# Recognition of an FMN-binding domain protein by a nanobody

The target is an FMN-binding domain protein from Fusobacteriaceae: MRKIDKIRRLGVVLFICSGIFTGFYEMATVLPEFKGKGQGFSGEVSVKVSMSGDEIKNIMVTSHGDTPEIAQMAIDNIIPEIIITQSIEVDDIGGATYTSRGIKEAVGNAIEKSKLL

The starting binder is a 124-residue nanobody: QVQLQESGGGLVQAGGSLKLSCTASGLTISDYTLGWFRQIARKKREFVASIGIIDDRTNYLDSVKGRFIISRDDAKNTLYLQMNSLKPEDTAVYYCAAVGLISGSPGNEATMYWGQGTQVTVSS

Co-folded model of the target and the binder:
Amino acid sequence: MRKIDKIRRLGVVLFICSGIFTGFYEMATVLPEFKGKGQGFSGEVSVKVSMSGDEIKNIMVTSHGDTPEIAQMAIDNIIPEIIITQSIEVDDIGGATYTSRGIKEAVGNAIEKSKLL
Amino acid sequence: QVQLQESGGGLVQAGGSLKLSCTASGLTISDYTLGWFRQIARKKREFVASIGIIDDRTNYLDSVKGRFIISRDDAKNTLYLQMNSLKPEDTAVYYCAAVGLISGSPGNEATMYWGQGTQVTVSS
Repeated sequence: MRKIDKIRRLGVVLFICSGIFTGFYEMATVLPEFKGKGQGFSGEVSVKVSMSGDEIKNIMVTSHGDTPEIAQMAIDNIIPEIIITQSIEVDDIGGATYTSRGIKEAVGNAIEKSKLL
Repeated sequence: QVQLQESGGGLVQAGGSLKLSCTASGLTISDYTLGWFRQIARKKREFVASIGIIDDRTNYLDSVKGRFIISRDDAKNTLYLQMNSLKPEDTAVYYCAAVGLISGSPGNEATMYWGQGTQVTVSS
């Protein structure tokens, strides 16, 4: 709901030279975002996943309850790996197994929601 | 200004080998997950291989596993793809890519950079 309203507010910003409309469009594009949740070591891991069709464009970890430095190690490695492979079927990060699984579960949860559109 | 520049593409006979290079400027490749993609005309871009930040973790497209080897030289800021036992099906434009989290970005937002592409043509 709110993401659709956000898209409508930002969806069309046209920078058009008068009389040259057919030559140039500049449109502010907001990709759909899907929230997902998973179980980390000490609490819930929450993500927002930006999608373009079936393609994952970005993943933001919005919250977690795990040890900051260990969680950051998982985030810094798992997120880029998921994005470049387009798959959550990536190995856990050694020393951050539960955070890694929480992130993968959360991203999978978000992707499943994107398929309901 | 981040730039990724591929080189080493060309024409090769089936069964031959090529080594692609991707030299980065404006970023330090040791901070990024790196990969190679390929695109055949009128098809979507296909993942080929990746190499991670920790322990040089690698992933490969099944059809290239055992034939292609991804590697990197952090001192030269260069990513490589050694392509062996090439097949006509490997004919494509090959792109390098880098993915990393923006330092200091709220929520650890990821950024992806692409190279310009280099043509690889494998003749029968």

The site comprises a helical stretch of the target (Gln72 to Thr85), strands including Asn58 to Thr62, and a loop bearing Asp91, Asp92 and Ile93. All structures and binding effects here are computed, not measured. Numbering is sequential along each chain and follows no antibody scheme. Each candidate is compared with the parent sequence, the best design so far.

## Ile54Pro + Ala110Gly

This candidate is predicted to be a severely compromised binder. In CDR2, Ile54 rests against target Met73 and Asn77, whereas proline only grazes Asn77. In CDR3, Gly110 keeps the backbone hydrogen bond to target Asn58. Both swaps alter backbone freedom, and either could be responsible.

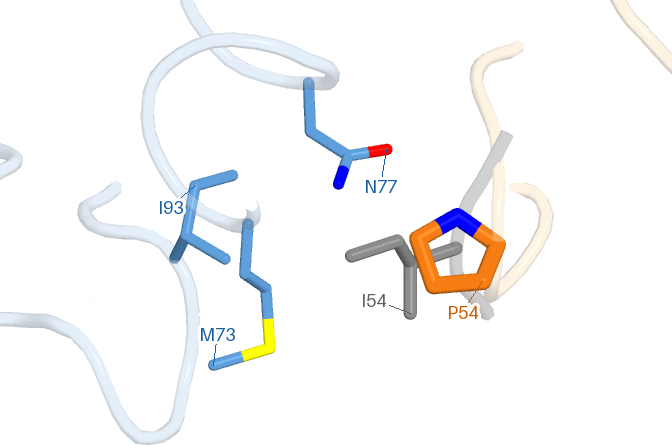
Ile54Pro, with the old side chain gray, the new one orange, and target Met73, Asn77 and Ile93 blue. Here and below, any dashes link polar atoms that lie close in one sampled model; a bond that most other predictions lack is treated as absent in the text.

## Ile54Met

Ile54Met is predicted to render the binder more potent, and it enters the parent sequence. The contacts do not explain why: methionine gives up isoleucine's packing and only brushes target Asn77 and Ile93.

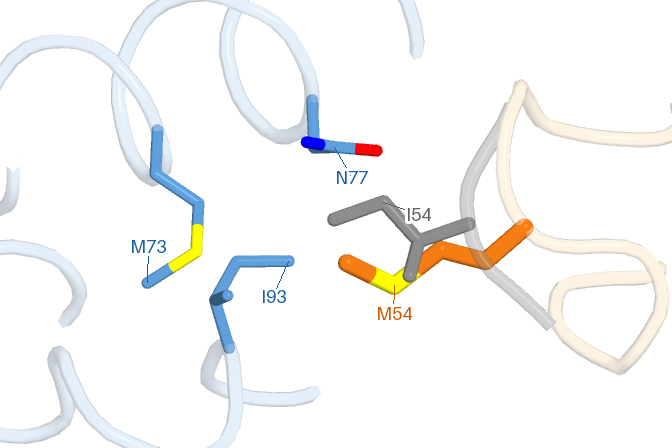
Ile54Met beside target Met73, Asn77 and Ile93.

## Ile53His + Val99Met

With these swaps, predicted binding drops sharply. Position 53 stays peripheral, while Met99 in CDR3 adds target Ile83 to valine's partners, Pro80 and Ile84. Hydrogen bonds from binder Arg57 and Gly107 to the target's Asp92 and Val61 backbones disappear, suggesting a disturbed fit.

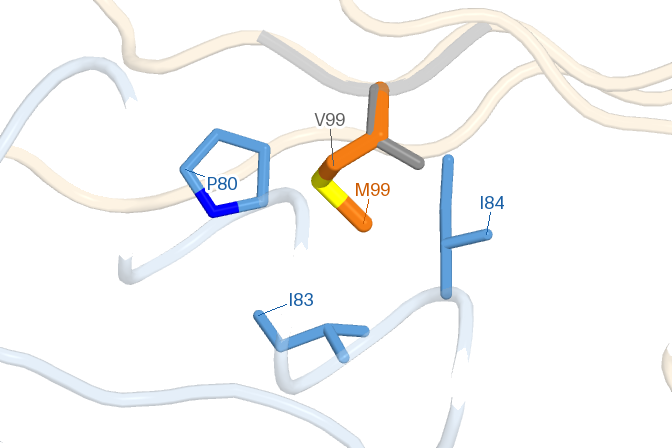
Val99Met beside target Pro80, Ile83 and Ile84.

## Ile53His

In the Ile53His candidate, modelled binding is weaker than in the parent sequence. Histidine gains a hydrogen bond to the backbone of target Asp76, but binder Gly107 again loses its own. The milder decline suggests that Val99Met added to the previous loss.

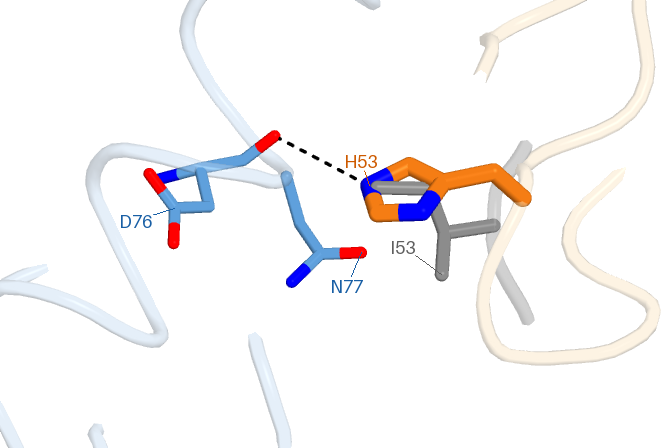
Ile53His beside target Asp76 and Asn77.

## Met112Glu

With Met112Glu present, the binder's hold is expected to loosen greatly. This CDR3 methionine skims target Ile84; glutamate skims Lys57 and Ile83 instead, and binder Ser50 loses its packing against Ile84. A charge may be costly beside this nonpolar patch.

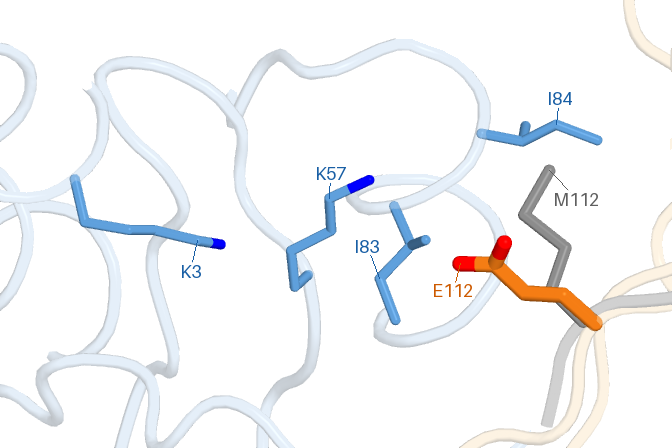
Met112Glu beside target Lys57, Ile83 and Ile84.

## Thr33Leu

Thr33Leu leaves a much weaker predicted binder. In CDR1, leucine keeps threonine's contacts with target Pro80 and Ile84 and adds Glu81, but binder Arg57 comes away from target Ile93. The larger side chain may crowd its neighbours.

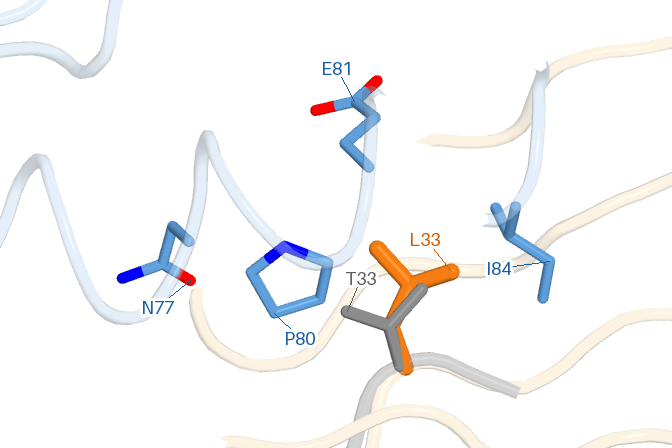
Thr33Leu beside target Pro80, Glu81 and Ile84.

## Arg57Tyr

The Arg57Tyr candidate is modelled as a heavily impaired binder. In CDR2, arginine forms a salt bridge with target Glu81, hydrogen-bonds to the Asp91 and Asp92 backbones, and lies against Asp91 and Ile93. Neutral tyrosine still reaches Glu81 and Asp91 but forfeits the salt bridge and the other loop contacts, a likely source of the loss.

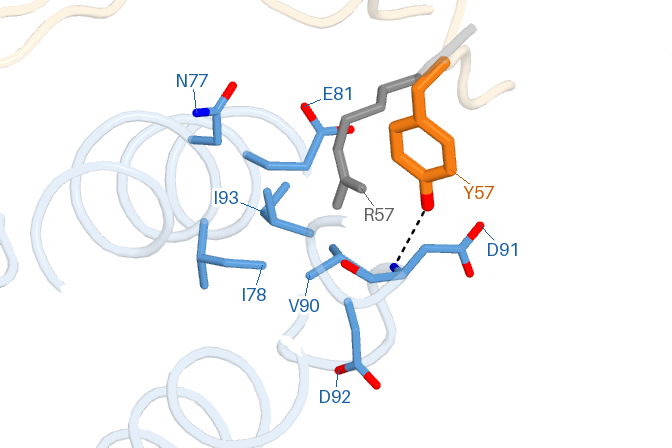
Arg57Tyr beside target Glu81, Asp91, Asp92 and Ile93.

## Leu34Ile + Arg57Lys

This pair is predicted to make the binder far less potent. Binder position 34 hardly meets target Ile84 with either side chain. Lys57 forms a salt bridge with target Asp91 in place of arginine's wider network, a plausible cause that the pair does not isolate.

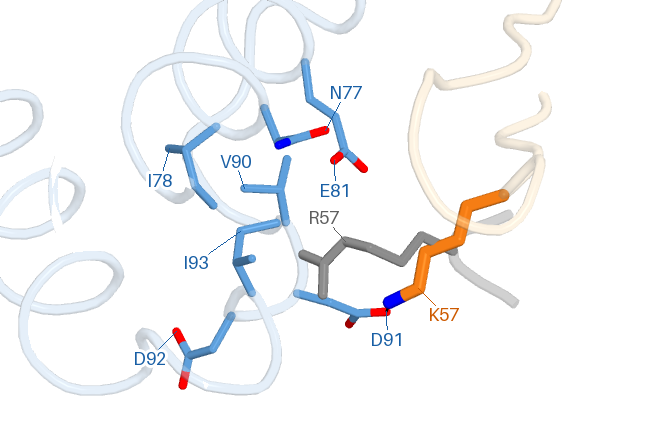
Arg57Lys beside target Glu81, Asp91, Asp92 and Ile93.

## Ser50Tyr + Gly107Ser

When these swaps are made, predicted binding goes up, and both join the parent sequence. Serine at CDR2 position 50 leans only on target Ile84; tyrosine covers Glu81, Ile84 and Thr85 and hydrogen-bonds to Glu81, taking over contacts from binder Asn59. Binder position 107 exchanges its backbone bond to target Val61 for packing against Met60. Neither swap can be credited alone.

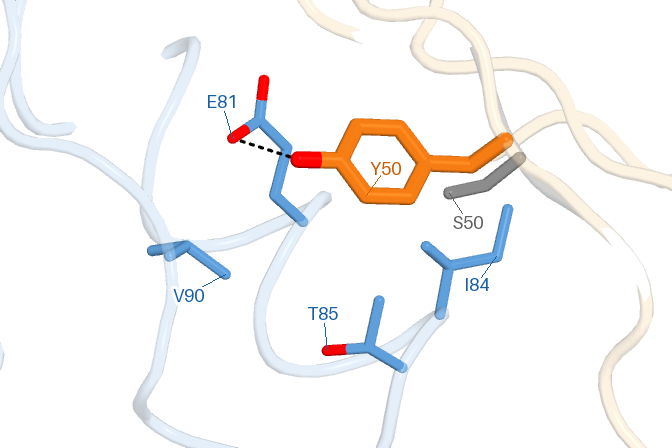
Ser50Tyr beside target Glu81, Ile84 and Thr85.

## Ile53Leu

With Ile53Leu, computed binding is about as strong as in the parent sequence, which keeps isoleucine. Leucine sits more closely against target Asp76 and Asn77, but a hydrocarbon probably gains little from these polar partners.

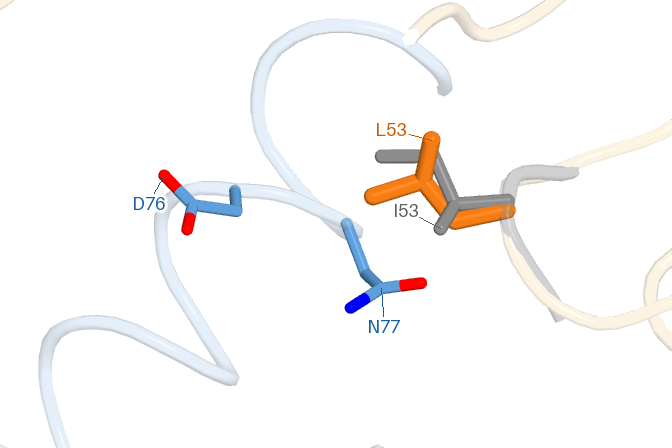
Ile53Leu beside target Asp76 and Asn77.

## Glu109Trp

Once Glu109Trp is present, the hold is predicted to tighten, and the swap is carried forward. Glutamate in CDR3 scarcely reaches target Asn58, whereas tryptophan spreads over the target's Glu33, Lys48, Ser50, Asn58, Ile59 and Met60. Covering these strands with a broad ring appears to outweigh losses elsewhere, including binder Asn108's hydrogen bond to target Gln72.

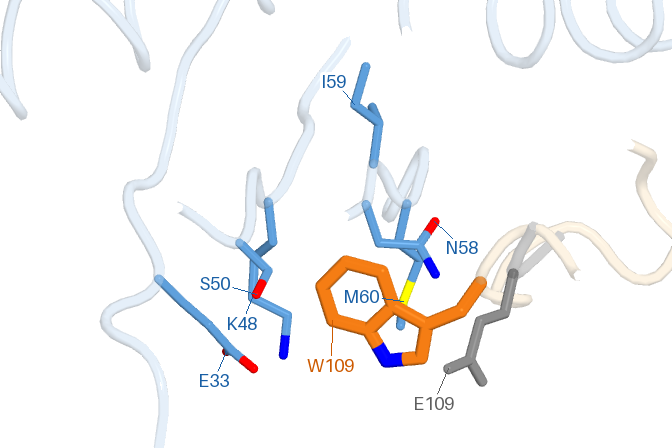
Glu109Trp beside target Glu33, Lys48, Ser50, Asn58, Ile59 and Met60.

## Tyr50Pro + Gly104Asp

These swaps leave a far weaker binder in the prediction. Of tyrosine's target partners, proline retains only Thr85. Binder Gly104 lightly touches target Gln72, while aspartate finds no lasting partner. Binder Arg57 also loses its salt bridge, so the disruption extends beyond the swapped positions.

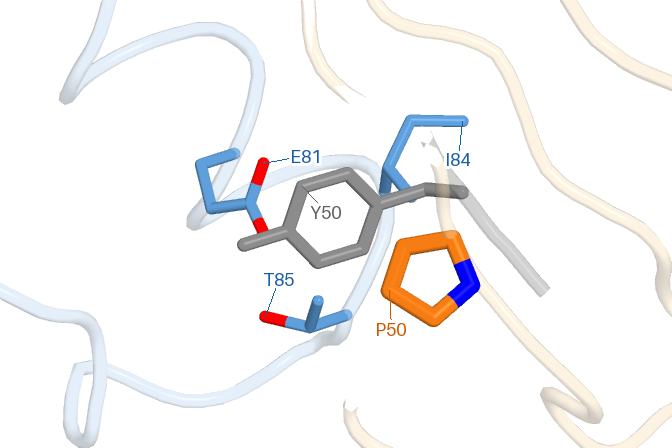
Tyr50Pro beside target Glu81, Ile84 and Thr85.

## Arg57Lys

Alone, Arg57Lys is predicted to give a badly compromised binder. Lysine preserves the salt bridge with target Glu81 but none of arginine's contacts with Asp91, Asp92 and Ile93. Charge seems insufficient: arginine's flat guanidinium group, with several hydrogen-bond donors, can engage helix and loop together.

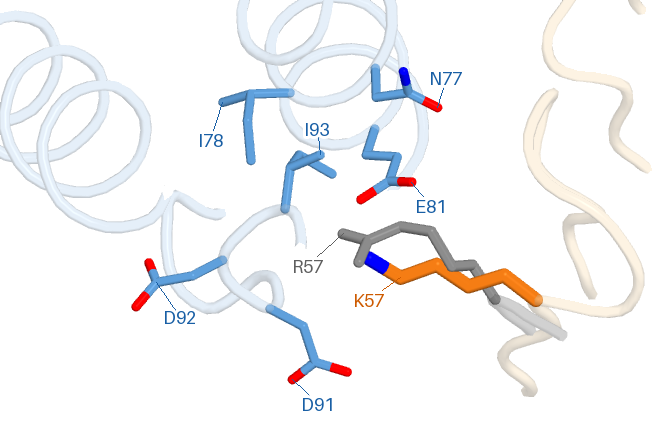
Arg57Lys with target Glu81 and Asp91 to Ile93.

## Arg57Asn

Arg57Asn is expected to render the binder much less potent. Short, neutral asparagine only grazes target Glu81 and misses the loop, consistent with a need for arginine's reach and bonding capacity.

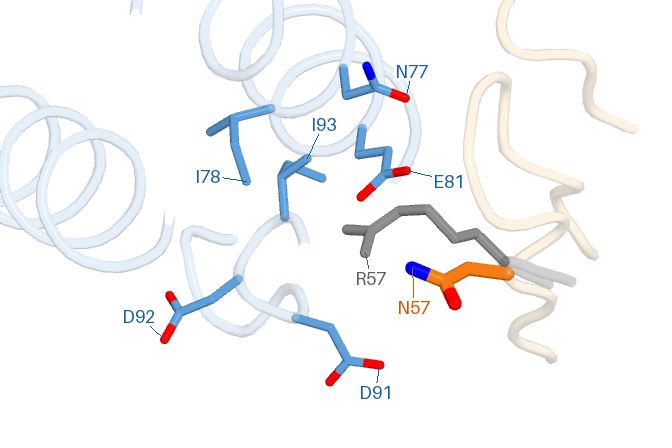
Arg57Asn beside target Glu81, Asp91, Asp92 and Ile93.

## Gly35Asp + Tyr50Phe

With this pair, predicted binding falls steeply. No reliable bound arrangement emerges, so the new contacts are unknown. Phenylalanine lacks tyrosine's hydroxyl for bonding to target Glu81, and aspartate adds charge where a CDR1 glycine approaches target Ile84; either might matter.

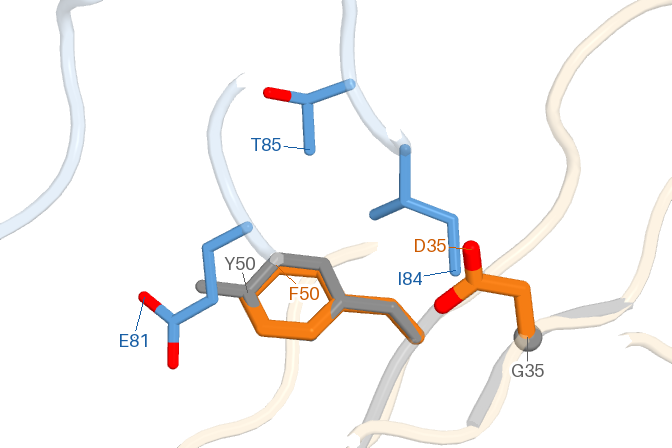
Gly35Asp + Tyr50Phe laid onto the parent's pose, beside target Glu81, Ile84 and Thr85.

## Leu34Trp + Gly52Gln

In this candidate, modelled binding is far weaker than in the parent sequence. Position 34 stays marginal to the interface. Unlike glycine, Gln52 in CDR2 presses against target Asn77 and hydrogen-bonds to Glu81, but binder Arg57 loses its packing with target Asp91 and Ile93. Added bulk at either position may distort the fit.

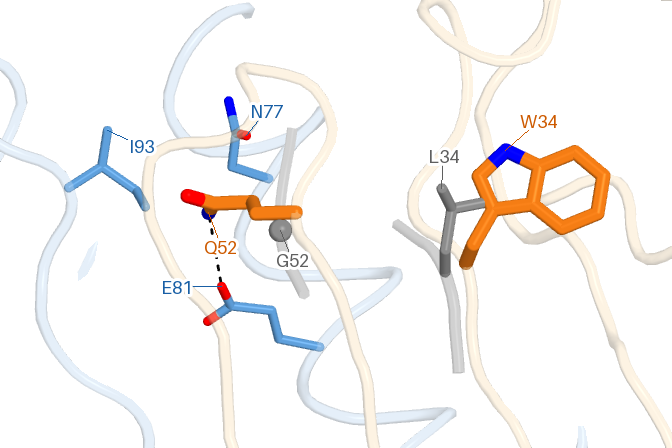
Leu34Trp + Gly52Gln beside target Asn77, Glu81 and Ile93.

## Tyr50Asn

With Tyr50Asn in place, the predicted hold loosens. Asparagine keeps only the contact with target Ile84, and binder Asn59 resumes its contacts with target Glu81 and Thr85. The compensation seems incomplete, which supports a contribution from tyrosine.

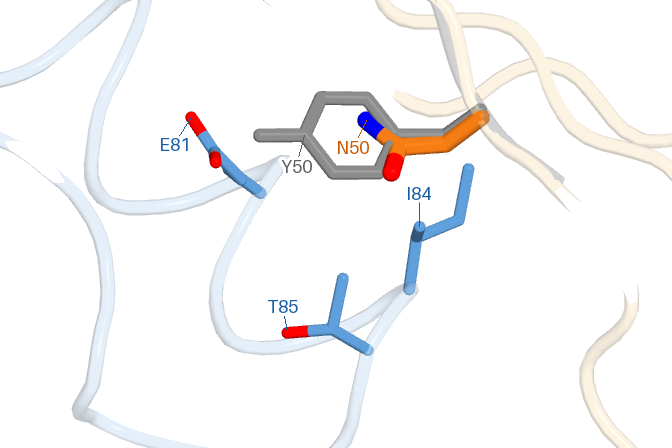
Tyr50Asn beside target Glu81, Ile84 and Thr85.

## Gly35Tyr

Gly35Tyr leaves a much poorer predicted binder. Glycine lies just within reach of target Ile84, while the tyrosine candidate cannot be placed on the target with confidence. Together with the earlier aspartate candidate, this hints at little room for a side chain.

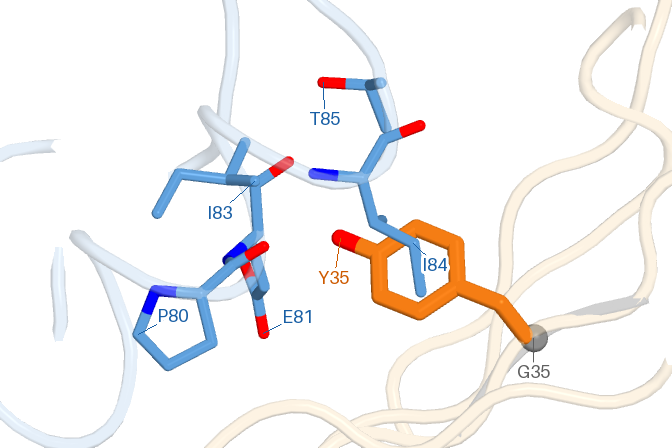
Gly35Tyr laid onto the parent's pose, beside target Pro80, Ile83 and Ile84.

## Ile54Met + Ser50Tyr + Gly107Ser + Glu109Trp

The best design carries these four swaps and is predicted to bind far better than the start, with a confidently modelled interface: QVQLQESGGGLVQAGGSLKLSCTASGLTISDYTLGWFRQIARKKREFVAYIGIMDDRTNYLDSVKGRFIISRDDAKNTLYLQMNSLKPEDTAVYYCAAVGLISGSPSNWATMYWGQGTQVTVSS

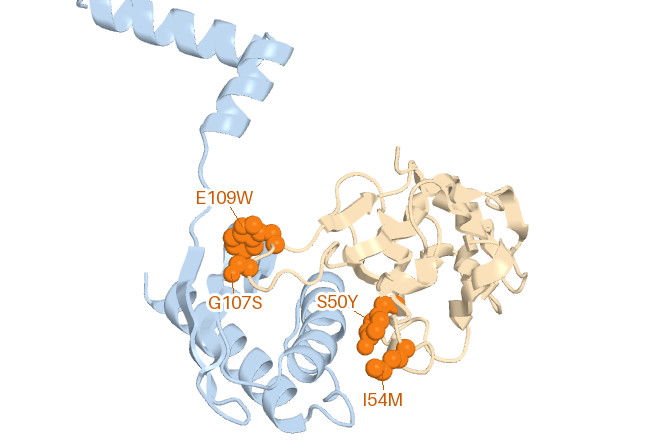
The final complex, with the target pale blue, the binder pale orange and the swapped side chains as orange spheres.

## What this target wants from a binder

On the target helix, the predictions favor largely nonpolar cover: binder Thr33 and Val99 over Pro80 and Ile84, framework Phe37 and Phe47 around Ile84, and Leu101 against Ile75 and Ile79. They favor arginine at binder position 57 to link target Glu81 with the Asp91 to Ile93 loop, and tyrosine at 50 to combine packing with a hydrogen bond to Glu81. Methionine is preferred at 54, where the final model sets it against target Met73 and Ile93. The strands suit a broad aromatic side chain at 109, beside the backbone bond from binder Ala110 to target Asn58.

The predictions disfavor replacing binder Arg57, even with lysine, as well as extra bulk at 33, 35 and probably 99, histidine at 53, and glutamate at 112. A new contact tends to be a poor trade when it disturbs Arg57.